A minibinder for a LURP-one-related protein from Vagococcus entomophilus

We start with an 87-residue minibinder that lays a strand and a helix against a LURP-one-related family protein from Vagococcus entomophilus. Every structure and outcome here is computed, with no affinity measurement behind it.

The target sequence is: MKYYIKQKVFSVREKMTVKNEQGEDVFAVEGSFLRIPKKFKLVHIRTGNVVSEIYHKPFSWFGKYEIQDAKNHRCTLVGRFSLFRKKLEIAGLNWSIVGDLMDHRYDITSPQGVIMSLNKKWFSWGDSYELSISNEEDVLLAISVAIAIDYELEKRRSRNSSSSN

The starting binder is: ELKITFYVKVKDGGKTRNVTYPGVVDIDEDFDPNNEEHILMAIEELKSDVIDEVLEEYPDVDEDDITIESVEVYYGNDKILIYVLKN

The predicted pose of the binder on its target:
């Protein structure tokens, strides 16, 4: 199953949506406004149902994202320092992030195999991320983890562009 | 909860508008209201929401037309901090 998310989309000017292979909007991402912790809801567009919630707690040393979908699957995305630099790690599940987060080319894996692969894809109107998800049961949680990763990476990029790099 | 009020100047087509935006921080186990670094992190994260809202309310305005002049932080009814955020 393949889904598409446009880059540059955590703003109120253009609401973030998740598209299917036919280019149809399937989910909307709705963020809380002027409130911390920031909360993102993944909303199924046809039904209006909230199918996942992402709760960003920035005050821990690396920040964390508490994630729960409507099927009661849960995980936490946390930062860690390693020998190389800050890393993101999934806790509460036997899922691992493998690849190059900064280049938007990574997999989420489990002992049973690949859960999701994310790759950057170029369109004439802007960059998009292609999410290839192996099993339908993982769709909501995998998309939610990808959204949390993208928000975190976008925050880090904004900080770096204002600083000496 | 912590209240963080943004005082914003917006240049809209030659007119200057002064608007305010109320932000809220829910105090939990990870947030220390006595830690100024936490307060500054909250201000910076809420500032993004403020800029986005101004751009939506004033569609002809650019980010360069938006100045957050000051931020007031309240804990309960007590004003604990004032920042002047001009750059």
């Amino acid at each position: 199953m393949k889904y598409y998310i446009k880059q540059k989309v955590f703003s109120v000017r253009e609401k973030m949506t998740v598209k299917n292979e036919q280019g149809e909007d399937v989910f909307a991402v709705e963020g809380s406004f002027l409130r911390i912790p920031k909360k993102f809801k993944l909303v199924h567009i046809r039904t209006g149902n909230v199918v996942s919630e992402i709760y960003h707690k920035p005050f821990s040393w690396f920040g964390k994202y508490e994630i729960q979908d409507a099927k009661n699957h849960r995980c936490t995305l946390v930062g860690r320092f390693s020998l190389f630099r800050k890393k993101l790690e999934i806790a509460g599940l036997n899922w691992s992030i493998v690849g190059d987060l900064m280049d938007h080319r990574y997999d989420i894996t489990s002992p049973q195999g690949v859960i999701m692969s994310l790759n950057k894809k170029w369109f004439s109107w802007g960059d998009s991320y292609e999410l290839s998800i192996s099993n339908e049961e993982d769709v909501l949680l995998a998309i939610s983890v990808a959204i949390a990763i993208d928000y975190e990476l976008e925050k880090r990029r904004s900080r770096n562009s204002s600083s000496s790099n | 909860e912590l209240k963080i009020t943004f005082y914003v100047k917006v240049k809209d087509g030659g007119k200057t508008r002064n608007v305010t935006y109320p932000g809220v921080v829910d105090i939990d186990e990870d947030f220390d209201p006595n830690n100024e670094e936490h307060i500054l992190m909250a201000i910076e994260e809420l500032k993004s929401d403020v800029i986005d809202e101004v751009l939506e309310e004033y569609p002809d305005v650019d980010e360069d037309d938006i100045t957050i002049e000051s931020v007031e932080v309240y804990y309960g009814n007590d004003k604990i901090l004032i920042y002047v955020l001009k750059n």

The binder's second strand runs along a target loop, with binder Val24 and Asp26 making backbone hydrogen bonds to target Leu34 and Ile36. Its first helix covers the same loop and reaches target Phe59. Around this hydrophobic center, acidic binder residues pair with target Arg35, Lys38, Lys57, Lys64 and Lys155. We compare each step with the working design, the best so far.

We first try F31W with L46D, which ranks far worse. Binder Phe31, in a loop, rested on target Phe59, and the helix residue Leu46 lay against target Leu34, Arg35 and Ile36. The variant has no reliable placement. Burying a carboxylate among hydrophobic groups is a plausible cause, though the larger tryptophan may contribute.

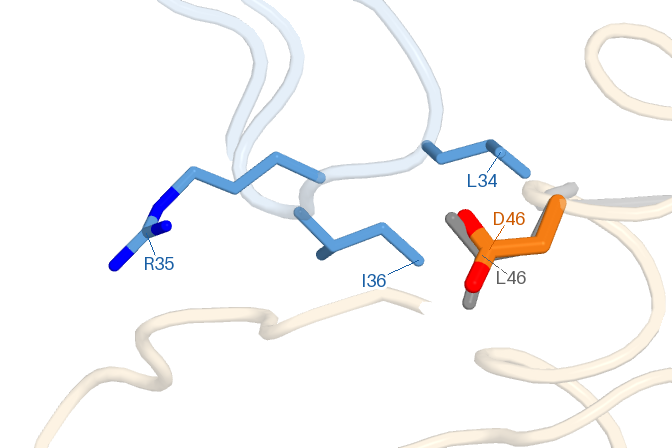
L46D, laid onto the earlier pose beside target Leu34, Arg35 and Ile36, with the old side chain gray, the new one orange and the target blue. Here and below, any dashes link polar atoms that lie close in one sampled model; the description keeps to bonds found in a majority of the models.

Next come E1W and D26W, together predicted to destabilize the complex. Both original loop residues formed salt bridges with target Arg35. Tryptophans cannot supply that charge, and the binder's position becomes uncertain, but this step cannot apportion the loss.

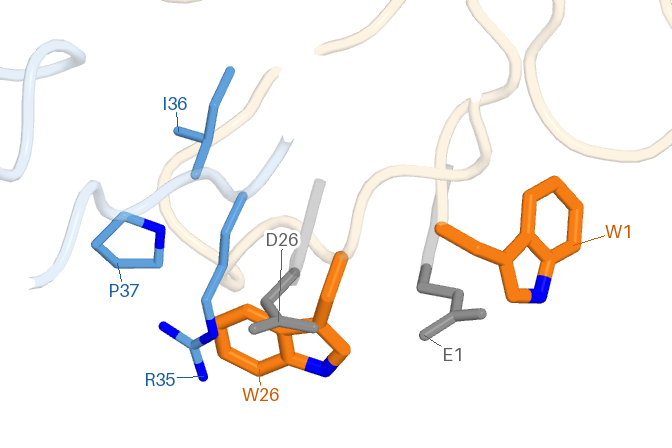
E1W and D26W with target Arg35, Ile36 and Pro37.

D26E on its own is predicted to be neutral. Glutamate keeps the salt bridge to target Arg35, the backbone bond to Ile36 and the packing on Pro37. There seems to be room for a longer acid but no advantage, and Asp26 stays.

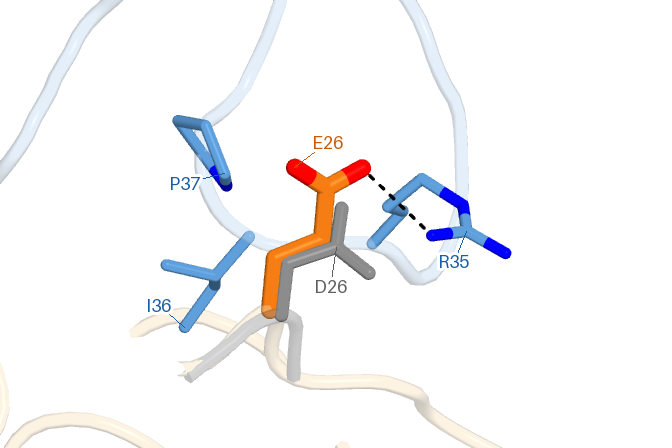
D26E with target Arg35, Ile36 and Pro37.

The pair D30R and L46T scores far below the working design. Binder Asp30, in a loop, paired with target Lys64, which arginine would tend to repel. Threonine is shorter and more polar than the leucine that covered the target loop. Either could explain why no convincing complex emerges.

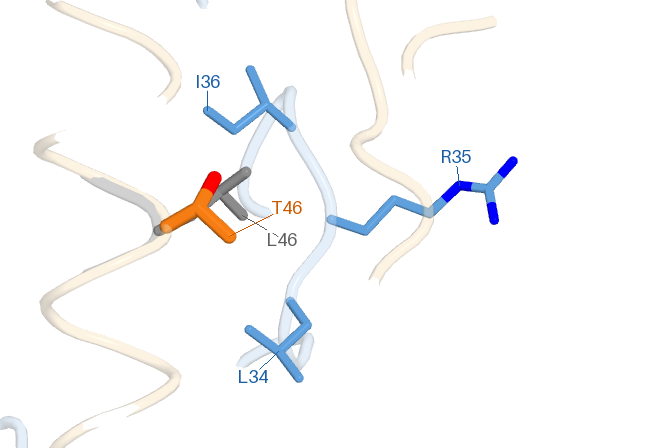
L46T, laid onto the earlier pose beside target Leu34, Arg35 and Ile36.

With D26F, H38L and E56L, the ranking hardly moves. Phe26 trades a salt bridge for packing on target Arg35 and keeps its backbone bond. On the helix, Leu38 touches target Phe59 as histidine did, and Leu56 meets target Arg13 where glutamate only grazed Val12. Binder Glu1 loses its salt bridge and Val25 its contact with target Phe59. Gains and losses may cancel, and we keep none of these substitutions.

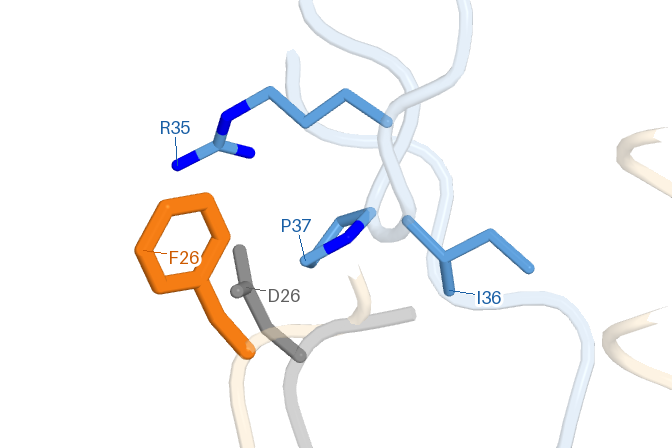
D26F with target Arg35, Ile36 and Pro37.

E53R and L55F, both on the helix, also score about level. Arg53 lies on target Phe33 as glutamate did, suggesting that this contact depends more on chain length than charge. Phe55 reaches target Arg13, where leucine had no steady partner, but the added contact brings no net benefit and the pair is set aside.

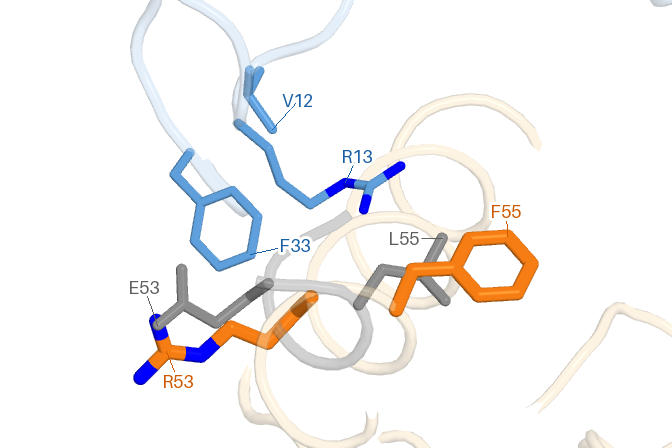
E53R and L55F with target Val12, Arg13 and Phe33.

Now L46N, alone, is computed to be strongly unfavorable. Leucine's packing on target Leu34, Arg35 and Ile36 gives way to an unresolved binding mode. Asparagine is similar in size but polar, so we can infer that this position needs a hydrophobic side chain. That also fits the aspartate and threonine results.

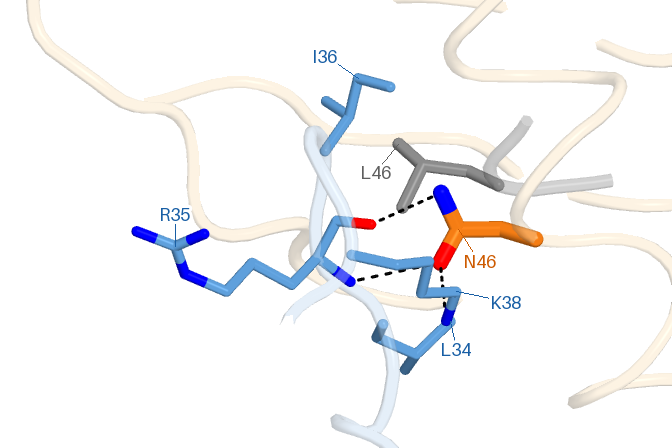
L46N with target Leu34, Arg35, Ile36 and Lys38.

M41I is predicted to stabilize the complex. Methionine at this helix position touched target Phe59, while isoleucine touches both Phe59 and Pro58. A compact, branched side chain probably fits these neighboring rings more snugly. Ile41 enters the working design.

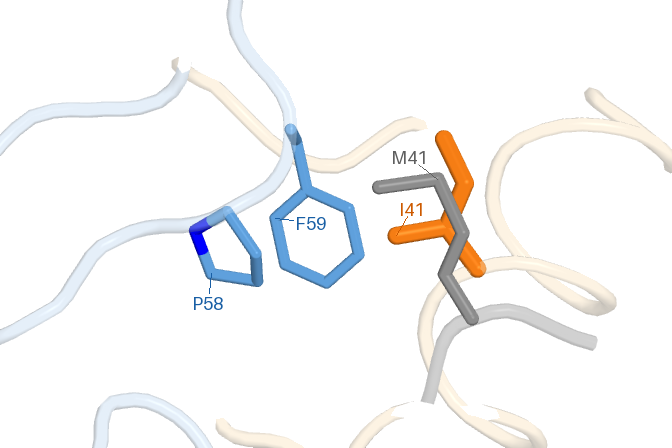
M41I with target Pro58 and Phe59.

We then combine V25F, V50I and E53D, and the design ranks far worse, with no dependable pose. Binder Val25, on the strand, sat against target Ile36 and Phe59, where a phenyl ring may be too bulky. On the helix, Val50 only brushed target Leu34, and Glu53 lay on Phe33, which aspartate might not reach. These effects cannot be separated.

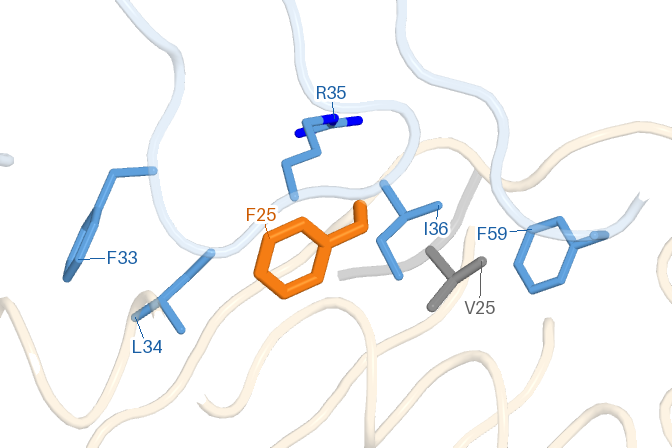
V25F, laid onto the earlier pose beside target Phe33, Leu34, Arg35, Ile36 and Phe59.

Y21L with D49I is predicted to be strongly deleterious. On the strand, Leu21 loses the contact tyrosine made with target Leu34. On the helix, Ile49 still touches Leu34 but gives up aspartate's packing on target Phe33, hydrogen bond to the Leu34 backbone and salt bridge with Lys38. Those polar partners probably need an acid, although the missing ring may matter too.

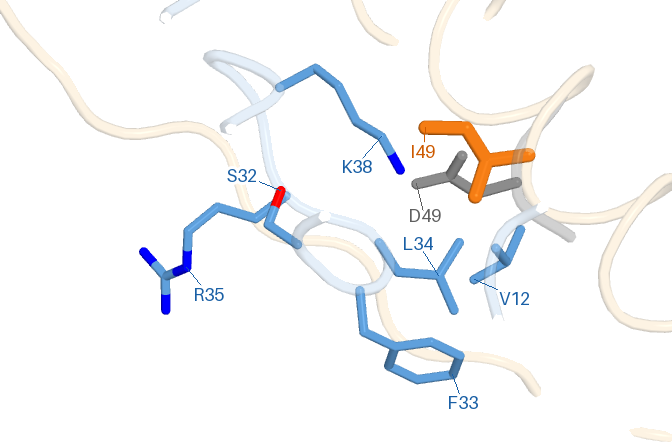
D49I with target Val12, Ser32, Phe33, Leu34, Arg35 and Lys38.

F31L, A42L and E56D together score below the working design. Leu31 still meets target Phe59, and Leu42, on the helix, adds target Ile36 to alanine's contact with Phe59. Glu56 had settled against target Val12 and Arg13, but aspartate touches only Arg13. Binder Asp52 picks up Val12, while Glu1 and Asp30 lose their salt bridges. Perhaps the larger residue at 42 shifts the fit, but no single cause is isolated.

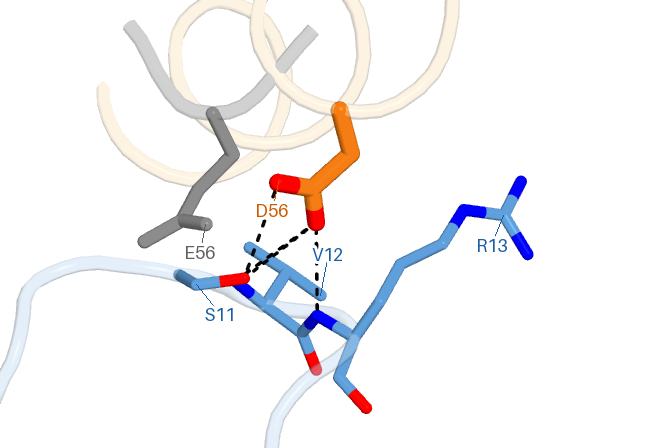
E56D with target Ser11, Val12 and Arg13.

The combination P22I, V24I and D26E comes out about even. Strand position 22 remains marginal to target Leu34, and positions 24 and 26 keep their contacts, though binder Glu1 loses its salt bridge. Backbone hydrogen bonds do not require a particular side chain, which may explain the tolerance. The working design is unchanged.

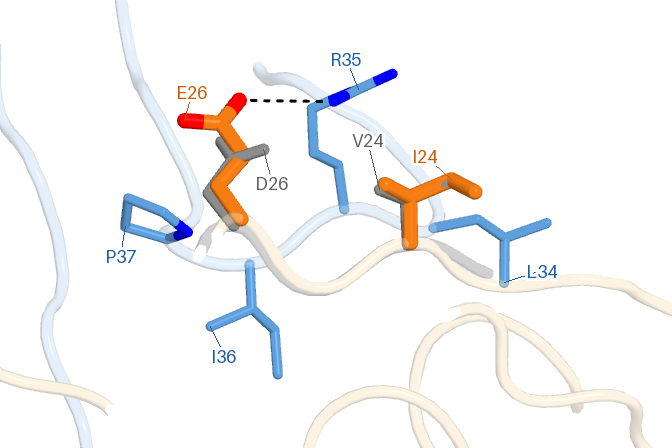
V24I and D26E with target Leu34, Arg35, Ile36 and Pro37.

P22T with F31M is computed to be favorable, and both are carried forward. Threonine only skims target Leu34, as proline did, and methionine takes over phenylalanine's place on target Phe59, so the contacts do not explain the gain. Replacing proline might regularize the strand, or flexible methionine might fit better.

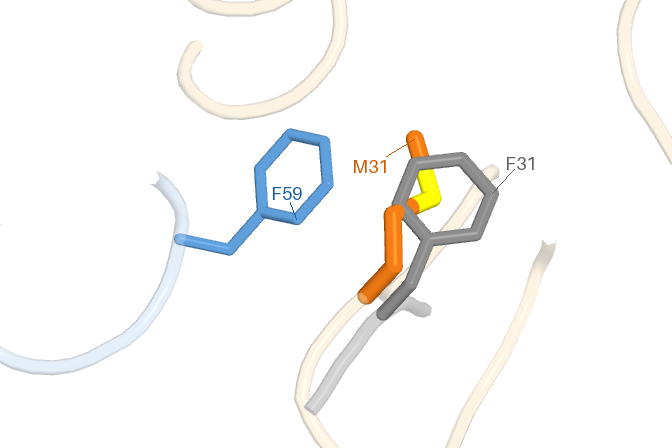
F31M with target Phe59.

E1W, this time alone, ranks far worse. In the current working design, the terminal glutamate has only a faint contact with target Arg35, yet replacing it leaves the complex without a trustworthy pose. So small a contact hardly accounts for this, and other variants lost that salt bridge with little net effect. The trouble may be tryptophan's bulk.

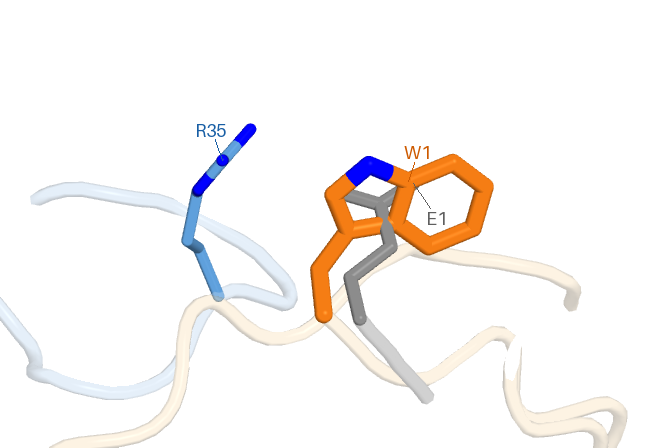
E1W, laid onto the earlier pose beside target Arg35.

S48D, D49E and L85Y are together predicted to be beneficial, and all three are kept. On the helix, Asp48 comes just within reach of target Lys155 and Arg159, where serine had no steady contact. Glu49 preserves aspartate's interactions with target Phe33, Leu34 and Lys38. Position 85, on the fourth strand, stays off the interface. Binder Glu56 gains a hydrogen bond to the target Val12 backbone, and Leu46 loses touch with target Arg35. Added negative charge near basic residues may help, but the credit belongs to the set.

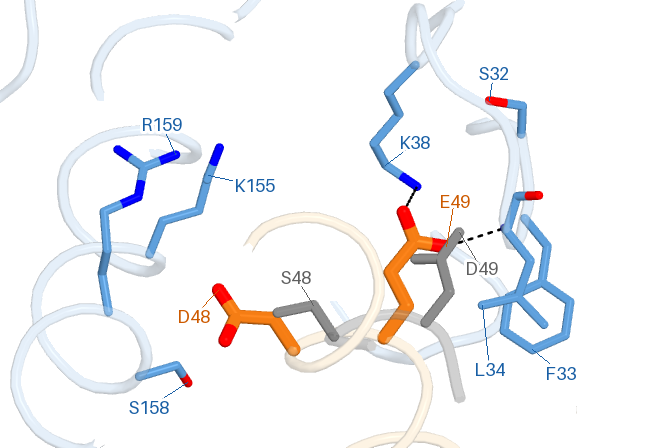
S48D and D49E with target Ser32, Phe33, Leu34, Lys38, Lys155, Ser158 and Arg159.

This gives the best design overall, which carries P22T, F31M, M41I, S48D, D49E and L85Y. It ranks far better than the start, and its interface is predicted with confidence.

Its sequence is: ELKITFYVKVKDGGKTRNVTYTGVVDIDEDMDPNNEEHILIAIEELKDEVIDEVLEEYPDVDEDDITIESVEVYYGNDKILIYVYKN

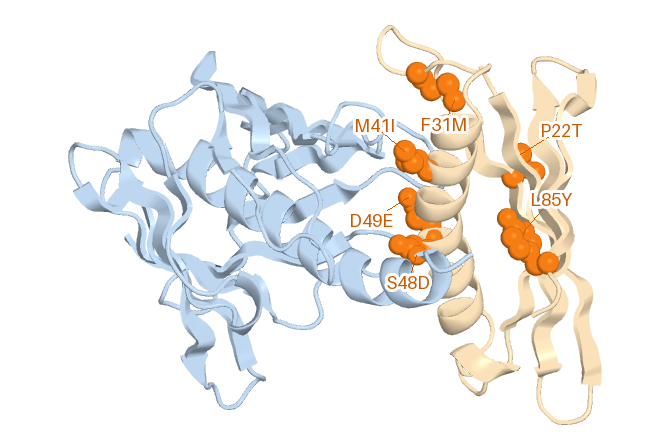
The final complex, with the target pale blue, the binder pale orange and side chains that differ from the start as orange spheres.

So what does this target want? The predictions favor a binder whose backbone at positions 24 and 26 pairs with target Leu34 and Ile36, with some freedom in those side chains. They favor a hydrophobic center, with binder Leu46 on the target loop, Ile41 on target Pro58 and Phe59, and Val25, Met31 and Ala42 around Phe59. Binder Tyr21 and a long side chain at 53 cover target Leu34 and Phe33.

Around that center, the predictions favor acids: binder position 49 toward target Lys38 and the Leu34 backbone, 45 and perhaps 48 toward Lys155 and Arg159, and 30 toward Lys64. The clearest things to avoid are a polar residue at binder position 46 and tryptophan at position 1. With less certainty, since these changes were tried only in combinations, the predictions also discourage extra bulk at 25 or 42 and removing the acid at 30 or 49.